# Fitting a nanobody to an archaeal NYN domain protein

This site on an archaeal NYN domain-containing protein poses a mixed chemical problem: nonpolar helical surface lies beside acidic and basic side chains. A binder has to cover the greasy part while giving nearby charges either partners or access to water.

Target sequence: MTGRAAVFIDNGYLSKVSPEGTKIDFEKFSDEACEGRERLRTYFYDCMPYQSDPPTEEERRRYAQYCKFRDIMEGLPRFQMRFGRLQKGIGETFEQKRVDILLAVDLVKLSWTGQIRYATVVTGDSDFVPAVDAAKDAGVIVTLYYSKKAAHNELLSAVDERREMDEEFFERIQRD

Starting nanobody (VHH): EVQLVESGGGLVQAGGSLRLSCVASGITNSIFFRAWYRQPPGNERDWVATILNDRTRYADSVKGRFTVSRDNAKNTLYLQMNSLEPEDTATYYCWDILRDIWGQGTLVTVSS

Structure prediction before any mutation:
């Protein structure tokens, strides 16, 4: 019996672990992440770039650049963008808010309403362990795509399957 | 038919406490996946806290001040709100995530 797969991409994590200068082809990424199963949808979790009030010229440029990226991604078949918030942290750091809850909600909801049999999750945050456990309780097979640069043992232990995103992986899913 | 009813809102002075309740009827499954959201006047709904079975998560703005708990026998979700600030003024909603149903909300007003 074949079942549908969904892909859940925490872009904050993915951008931290990808090699500098990597231009990811998210259709290639999604195709590989489904591992031969029919893809229901790829969910992409990110935050819009920070803007002060009024925004600086550099902030406007980054936001406009991101909007072009967003338009491309929203044009891909069966891609769904989900946006959390950036909040200024200590110093000049920015922390994503609500990306983790958005992902957890989607994962558990799709699992318990019977829409998927397979879930590929791209994250390193052990805060997802309860959502992974809940998806597994619904009979969904959860695969984690992770990098050794930022891996958490509790999450690695919680999932059914693990796939390392090493240099060869990033070469395969780069844009031509 | 599944229904969620919030209660316990009201007017409270800054520094005070309130306890909100959300009673569910018609829910019988084993997973307890619910959240508190709030909608400040003129703004969008903001996430406050989530409970998935026995695991809780909190928004940074309420962490340490708000506590989520549940009573399975009464099918009730609670939000204990301490050290309230005027910025906590909002209509508070409970959400049953799996069934995608919302309560009607309960208004909390925190005066300075």
């Amino acid at each position: 019996m074949t079942g549908r797969a969904a892909v859940f991409i925490d872009n904050g994590y993915l951008s931290k672990v990808s090699p500098e200068g990597t231009k990811i082809d998210f259709e290639k990424f999604s195709d590989e992440a489904c591992e031969g199963r029919e893809r229901l949808r790829t969910y992409f979790y990110d935050c819009m770039p920070y803007q002060s009030d009024p925004p600086t010229e550099e902030e406007r440029r980054r936001y406009a650049q991101y909007c072009k990226f967003r338009d491309i991604m929203e044009g891909l078949p069966r891609f769904q963008m989900r946006f959390g918030r950036l909040q200024k942290g200590i110093g000049e750091t920015f922390e994503q808010k609500r990306v983790d809850i958005l992902l957890a909600v989607d994962l558990v909801k799709l699992s318990w309403t019977g829409q998927i049999r397979y879930a590929t999750v791209v994250t390193g945050d052990s805060d997802f362990v309860p959502a992974v456990d809940a998806a597994k309780d619904a009979g969904v097979i959860v695969t984690l795509y992770y990098s050794k640069k930022a891996a958490h043992n509790e999450l690695l232990s919680a999932v059914d399957e693990r796939r390392e995103m090493d240099e060869e992986f990033f070469e395969r899913i780069q844009r031509d | 038919e599944v229904q969620l009813v919030e209660s316990g809102g009201g007017l409270v002075q800054a520094g005070g406490s309130l306890r909100l309740s959300c009673v569910a009827s018609g829910i019988t499954n084993s997973i307890f996946f619910r959240a508190w959201y709030r909608q400040p006047p003129g703004n969008e709904r903001d996430w406050v806290a989530t409970i998935l079975n026995d695991r809780t998560r909190y928004a940074d703005s309420v962490k340490g001040r708000f506590t989520v708990s549940r009573d399975n026998a009464k099918n009730t979700l609670y939000l204990q709100m301490n050290s309230l600030e005027p910025e906590d003024t909002a209509t508070y909603y409970c959400w049953d995530i799996l069934r995608d149903i919302w309560g009607q909300g309960t208004l909390v007003t925190v005066s300075s």

All structures and binding effects here are computed predictions, not measurements. Numbering is sequential along each chain and follows no antibody scheme. Each mutant is made from, and compared with, the best design so far, called the baseline.

## 1. I31F

Q: What does I31F do in the binder's CDR1 loop?

A: It is predicted to weaken binding. Binder Ile31 rests against target Trp112, whereas the mutant has no reliable pose. Aromatic rings can stack, but phenylalanine may be too bulky here.

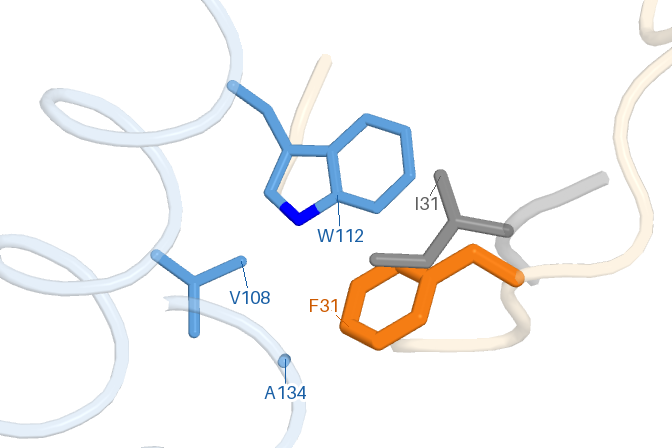
I31F near target Val108, Trp112 and Ala134, with the old side chain gray, the new one orange and target residues blue. In every panel, a dashed line is a polar contact in that particular model; some don't hold up in repeat predictions, and the text doesn't count them.

## 2. I31Y and F33L

Q: How do I31Y and F33L fare together in CDR1?

A: They bring a large predicted loss. In the baseline, Ile31 meets target Trp112 and Phe33 covers target Val105 and Val108. The mutant cannot be placed with confidence, and this pair alone cannot show which substitution matters more.

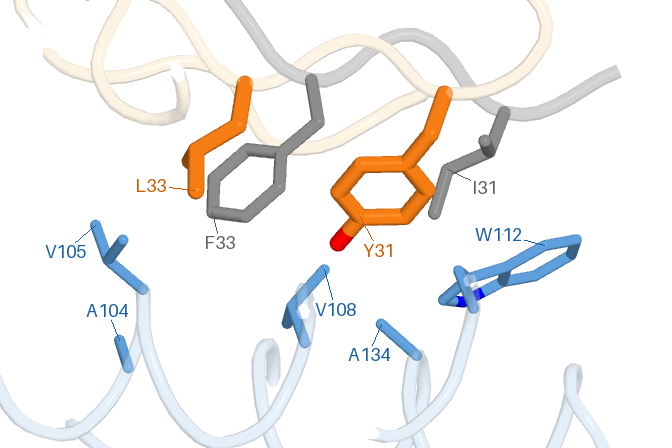
I31Y and F33L beside target Val105, Val108 and Trp112.

## 3. L98F

Q: What follows when L98F adds a ring to CDR3?

A: The result is a predicted loss. Binder Leu98 lies against target Trp112, while the phenylalanine's contacts are uncertain. Both are hydrophobic, so size or shape is the likelier difficulty.

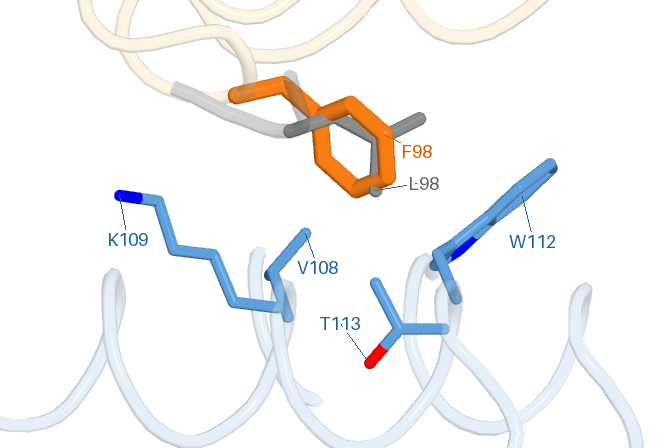
L98F with target Val108, Lys109, Trp112 and Thr113.

## 4. F33M

Q: How does F33M, a ring exchanged for a flexible chain, affect binding?

A: Binding is predicted to weaken. No dependable pose shows methionine taking over the contacts with target Val105 and Val108. A rigid, flat side chain may cover this surface better.

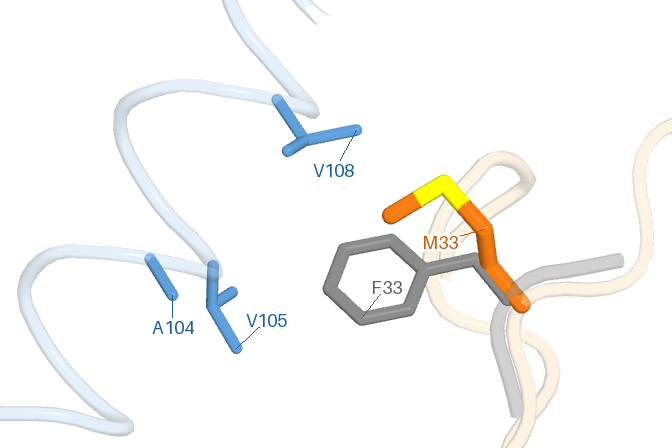
F33M laid onto the baseline pose, near target Ala104, Val105 and Val108.

## 5. F33L

Q: What does F33L do alone?

A: It gives a predicted loss. Leucine lacks the flat face that Phe33 offers the target's valines, and its placement is unresolved. The loss is milder than in mutant 2, suggesting that Tyr31 adds a cost there.

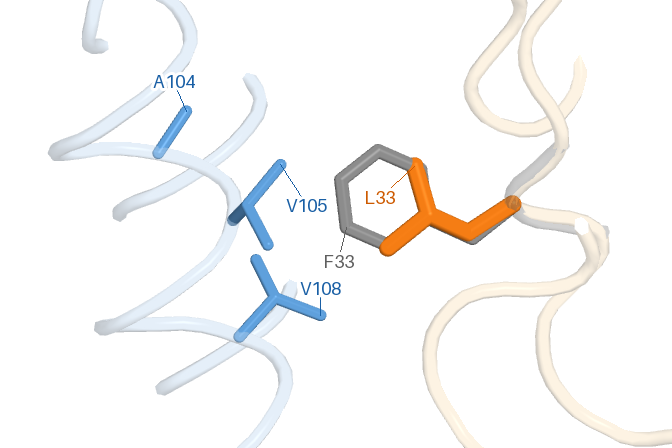
F33L overlaid on the baseline pose, beside target Ala104, Val105 and Val108.

## 6. I31M and F33L

Q: What if I31M accompanies F33L?

A: This pair is predicted to weaken binding. Modeling cannot establish whether contacts with target Trp112, Val105 and Val108 survive. Methionine's flexibility apparently does not make up for the missing ring.

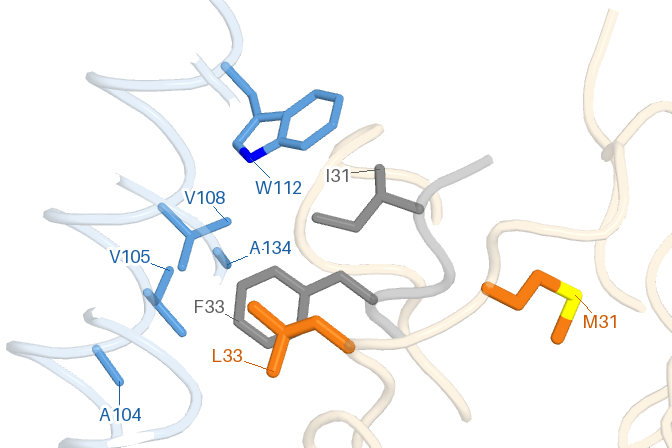
I31M and F33L near target Val105, Val108 and Trp112.

## 7. I97T and D100Y

Q: What comes of combining I97T and D100Y in CDR3?

A: A large predicted loss follows. Binder Ile97 contacts target Val105, and binder Asp100 forms a salt bridge with target Lys109. The substitutions remove nonpolar surface and a negative charge; either could matter, and no trustworthy pose emerges.

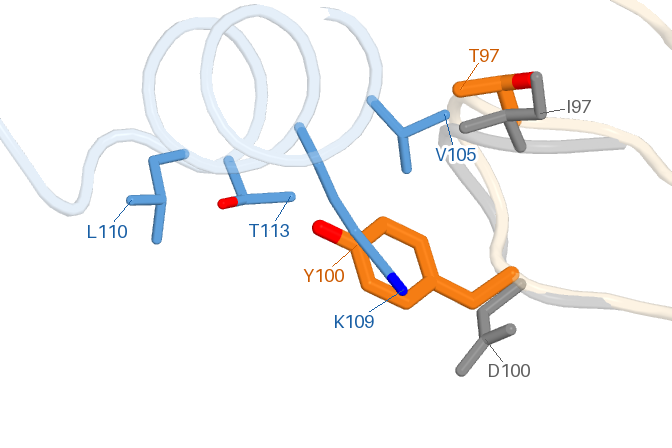
I97T and D100Y laid onto the baseline pose, near target Val105 and Lys109.

## 8. L98I

Q: Does L98I, a swap between isomers in CDR3, matter?

A: Yes, it is predicted to strengthen binding. Leu98 touches target Trp112, while Ile98 reaches both Trp112 and Val108. Branching closer to the backbone seems to fit this nonpolar patch better without adding volume. L98I joins the baseline.

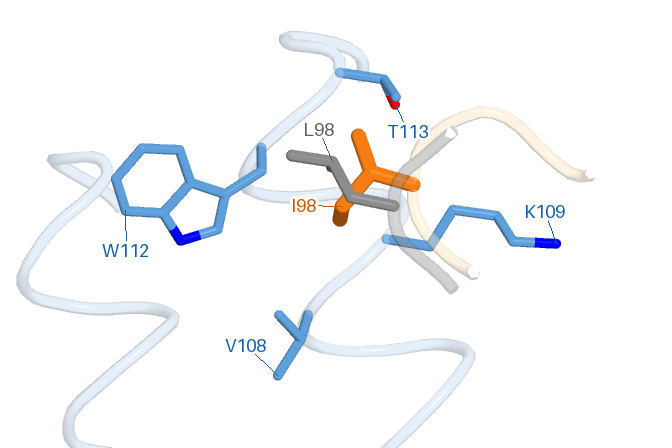
L98I with target Val108, Lys109, Trp112 and Thr113.

## 9. R55P

Q: What is the effect of R55P in CDR2?

A: The predicted loss is large. Binder Arg55 leans on target Pro130, and the mutant's binding position is unclear. Proline removes that long side chain and restricts the backbone, which may reshape the loop.

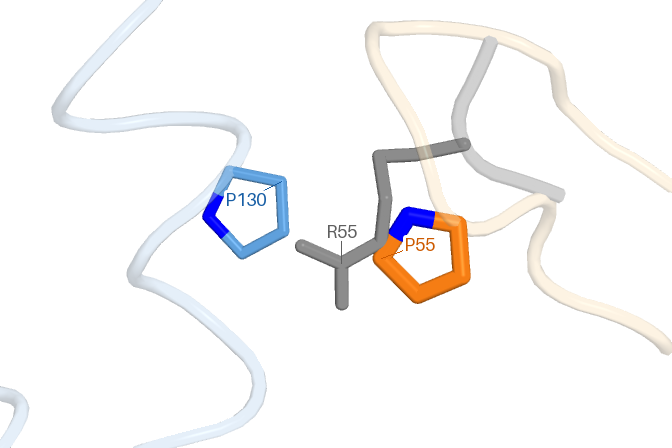
R55P beside target Pro130.

## 10. I97Y

Q: How does I97Y in CDR3 fare?

A: It is predicted to weaken binding greatly. Binder Ile97 makes a compact nonpolar contact with target Val105. Tyrosine yields no convincing pose, perhaps because its long, polar-tipped ring fits poorly.

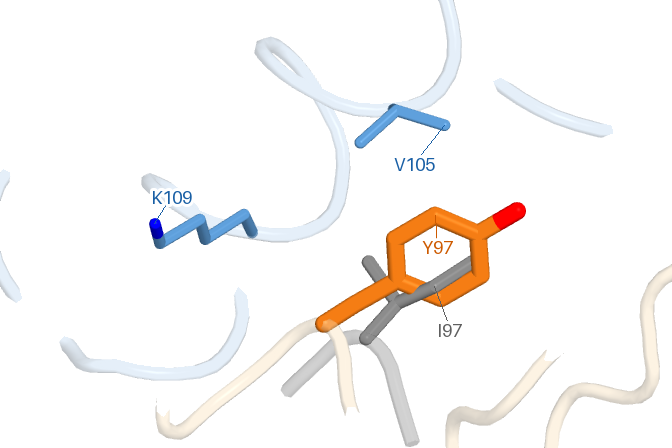
I97Y near target Val105 and Lys109.

## 11. F33I

Q: What happens with F33I in CDR1?

A: This substitution gives a large predicted loss. Phe33's contacts with target Val105 and Val108 give way to an uncertain arrangement. Together with methionine and leucine, isoleucine suggests that hydrophobicity alone is insufficient here.

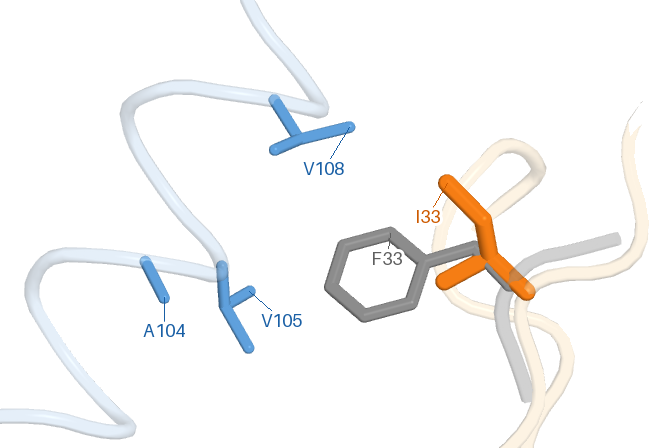
F33I superimposed on the baseline pose, with target Ala104, Val105 and Val108.

## 12. I97L

Q: Does the isomer swap I97L matter?

A: Yes, binding is predicted to weaken sharply. Ile97 sits against target Val105, but the leucine mutant has no well-defined placement. Since volume is unchanged, branching at the beta carbon, next to the backbone, may be important.

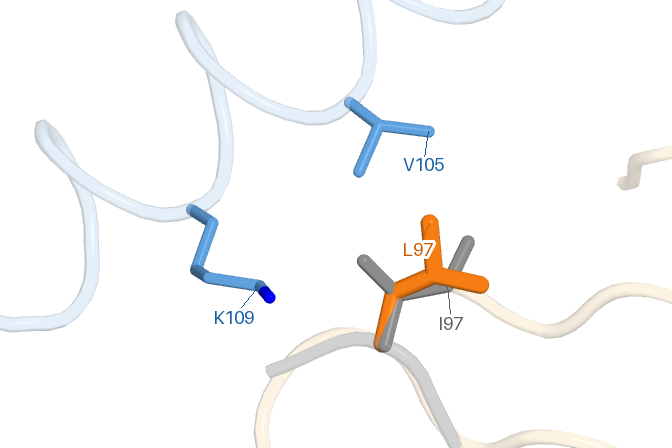
I97L laid onto the baseline pose, near target Val105 and Lys109.

## 13. R57L and I97T

Q: What do R57L in CDR2 and I97T in CDR3 do together?

A: They produce a predicted loss. Binder Arg57 forms a salt bridge with target Asp100; Leu57 instead touches target Pro130. Binder Thr97 keeps the contact with target Val105 and adds a backbone hydrogen bond to target Lys109.

Elsewhere, binder Leu52 loses target Ala134, and binder Ile98 loses target Trp112. The new contacts seem not to repay those lost, though the two substitutions' effects cannot be separated.

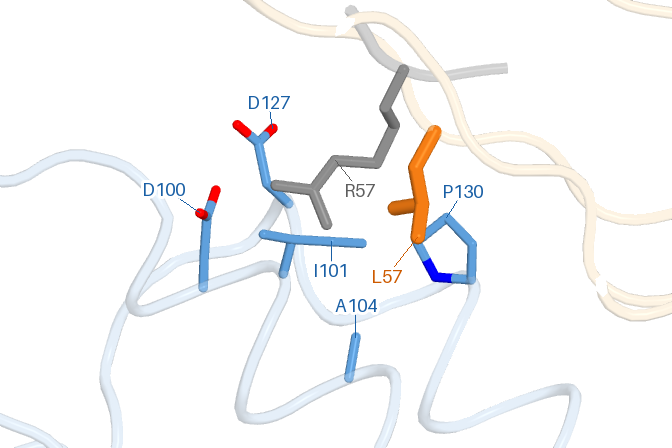
R57L among target Asp100, Ile101, Asp127 and Pro130.

## 14. T50M

Q: How does T50M in CDR2 change things?

A: It brings a predicted gain. In the current baseline, Thr50 only grazes target Ile101, whereas Met50 packs against it. The longer, nonpolar side chain plausibly closes a gap. T50M is carried forward with L98I.

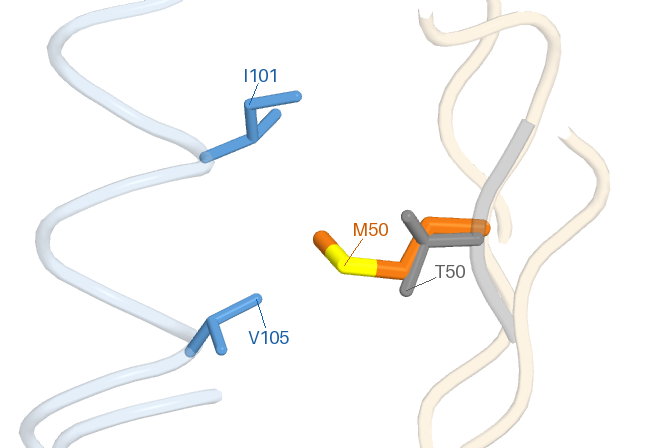
T50M beside target Ile101 and Val105.

## 15. I97Y

Q: What does I97Y do with Met50 in place?

A: Again there is a large predicted loss. Ile97 still contacts target Val105 in the baseline, and the tyrosine mutant cannot be positioned reliably. Met50 apparently does not make the ring easier to accommodate.

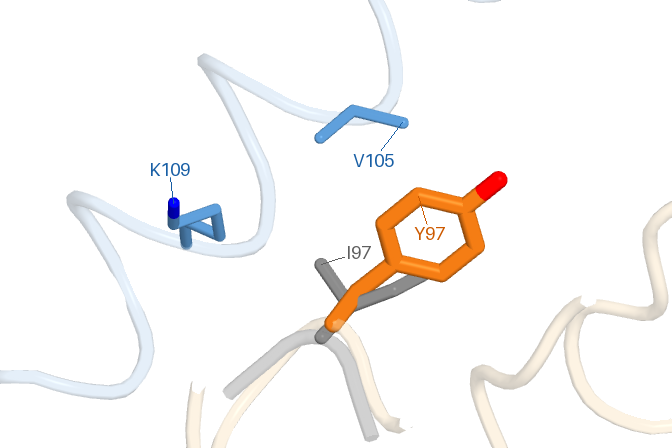
I97Y with target Val105 and Lys109.

## 16. F33H and A59D

Q: What results from F33H in CDR1 plus A59D in CDR2?

A: The pair is predicted to strengthen binding. Where Phe33 covers target Val105 and Val108, His33 contacts Val108 and Trp112 and hydrogen-bonds to the latter. Binder Ala59 hardly reaches target Arg98, but Asp59 forms salt bridges with both Lys97 and Arg98.

Other contacts shift too. Binder Leu52 gains target Ala131, and binder Arg55 gains packing and a salt bridge with target Asp133. Binder Met50 and Ile97 lose their packing against target Ile101 and Val105, respectively, and binder Asp60 loses its salt bridge to target Lys97.

A polar ring and a complementary charge could each help, but neither is tested alone. Both substitutions enter the baseline.

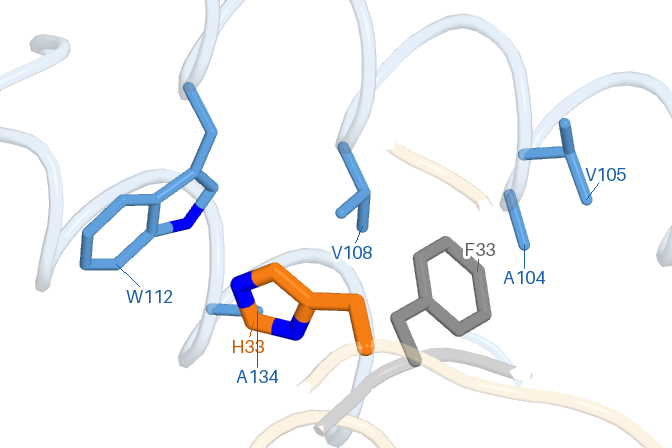
F33H near target Val105, Val108 and Trp112.

## 17. D100P

Q: What is the effect of D100P in CDR3?

A: Predicted binding is essentially unchanged. By now binder Asp100 only brushes target Lys109, and Pro100 makes no lasting target contact, so there may be little to lose. Binder Ile97 regains target Val105, while binder Leu52 loses target Ala134. The baseline keeps Asp100.

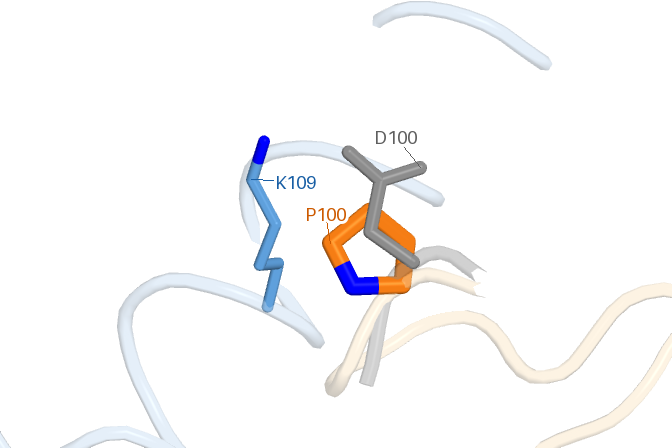
D100P beside target Lys109.

## 18. R57N and I97Q

Q: How do two amide side chains, from R57N and I97Q, fare?

A: They give a large predicted loss. Binder Arg57 forms a salt bridge with target Asp100, lies against Ile101 and Asp127, and hydrogen-bonds to the Asp127 backbone. Binder Ile97 only skims target Val105 and Lys109. Short, neutral asparagine is unlikely to replace arginine's contacts, but the mutant's pose is uncertain and Gln97 may contribute.

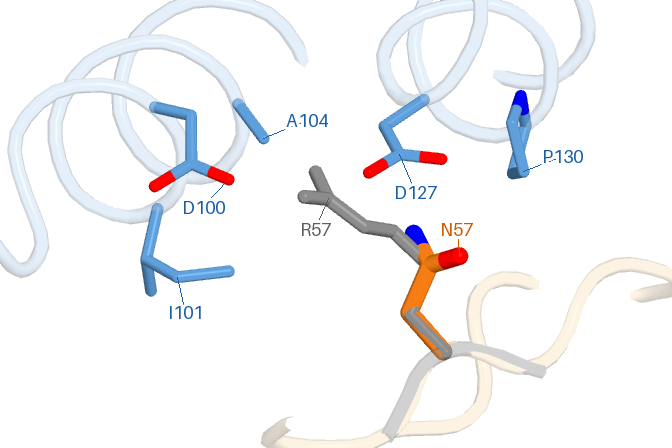
R57N overlaid on the baseline pose, among target Asp100, Ile101 and Asp127.

## What the predictions favor

The best design combines F33H, T50M, A59D and L98I, with a large predicted gain over the start and a confidently modeled interface.

Final sequence: EVQLVESGGGLVQAGGSLRLSCVASGITNSIFHRAWYRQPPGNERDWVAMILNDRTRYDDSVKGRFTVSRDNAKNTLYLQMNSLEPEDTATYYCWDIIRDIWGQGTLVTVSS

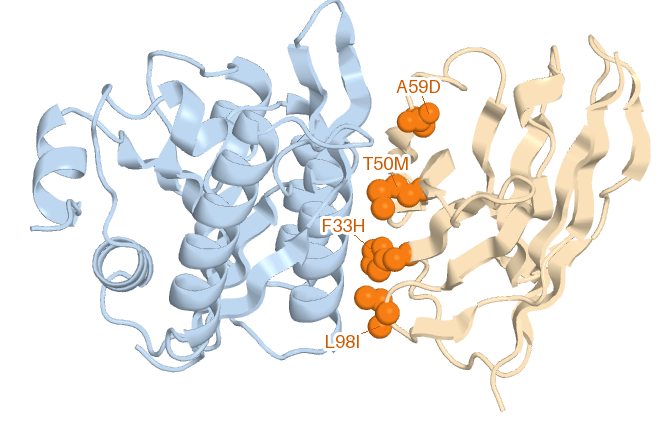
The final complex, with the target pale blue, the binder pale orange and side chains that differ from the start as orange spheres.

Over the target's nonpolar surface, the predictions favor closely fitted shapes. Binder Ile31 and Ile98 meet target Trp112, and a ring at binder position 33 covers target Val108, with histidine also offering a hydrogen bond. Binder Trp47, Leu52 and Trp95, never varied, contact target Ile101, Pro130 and Val105, respectively. Methionine is favored at binder position 50 and isoleucine at 97, although their packing does not persist in the final model.

Around this surface, the models favor complementary charges. Binder Asp46 pairs with target Arg85 and Arg98, and binder Asp59 with target Lys97 and Arg98. Binder Arg55 pairs with target Asp133 and Asp137, and binder Arg57 with target Asp100.

In the binder, the predictions argue against aromatic bulk at 31, 97 or 98, open-chain hydrophobic residues at 33, leucine at 97 and proline at 55. They also favor keeping Arg57, although its replacements are tested only alongside substitutions at 97.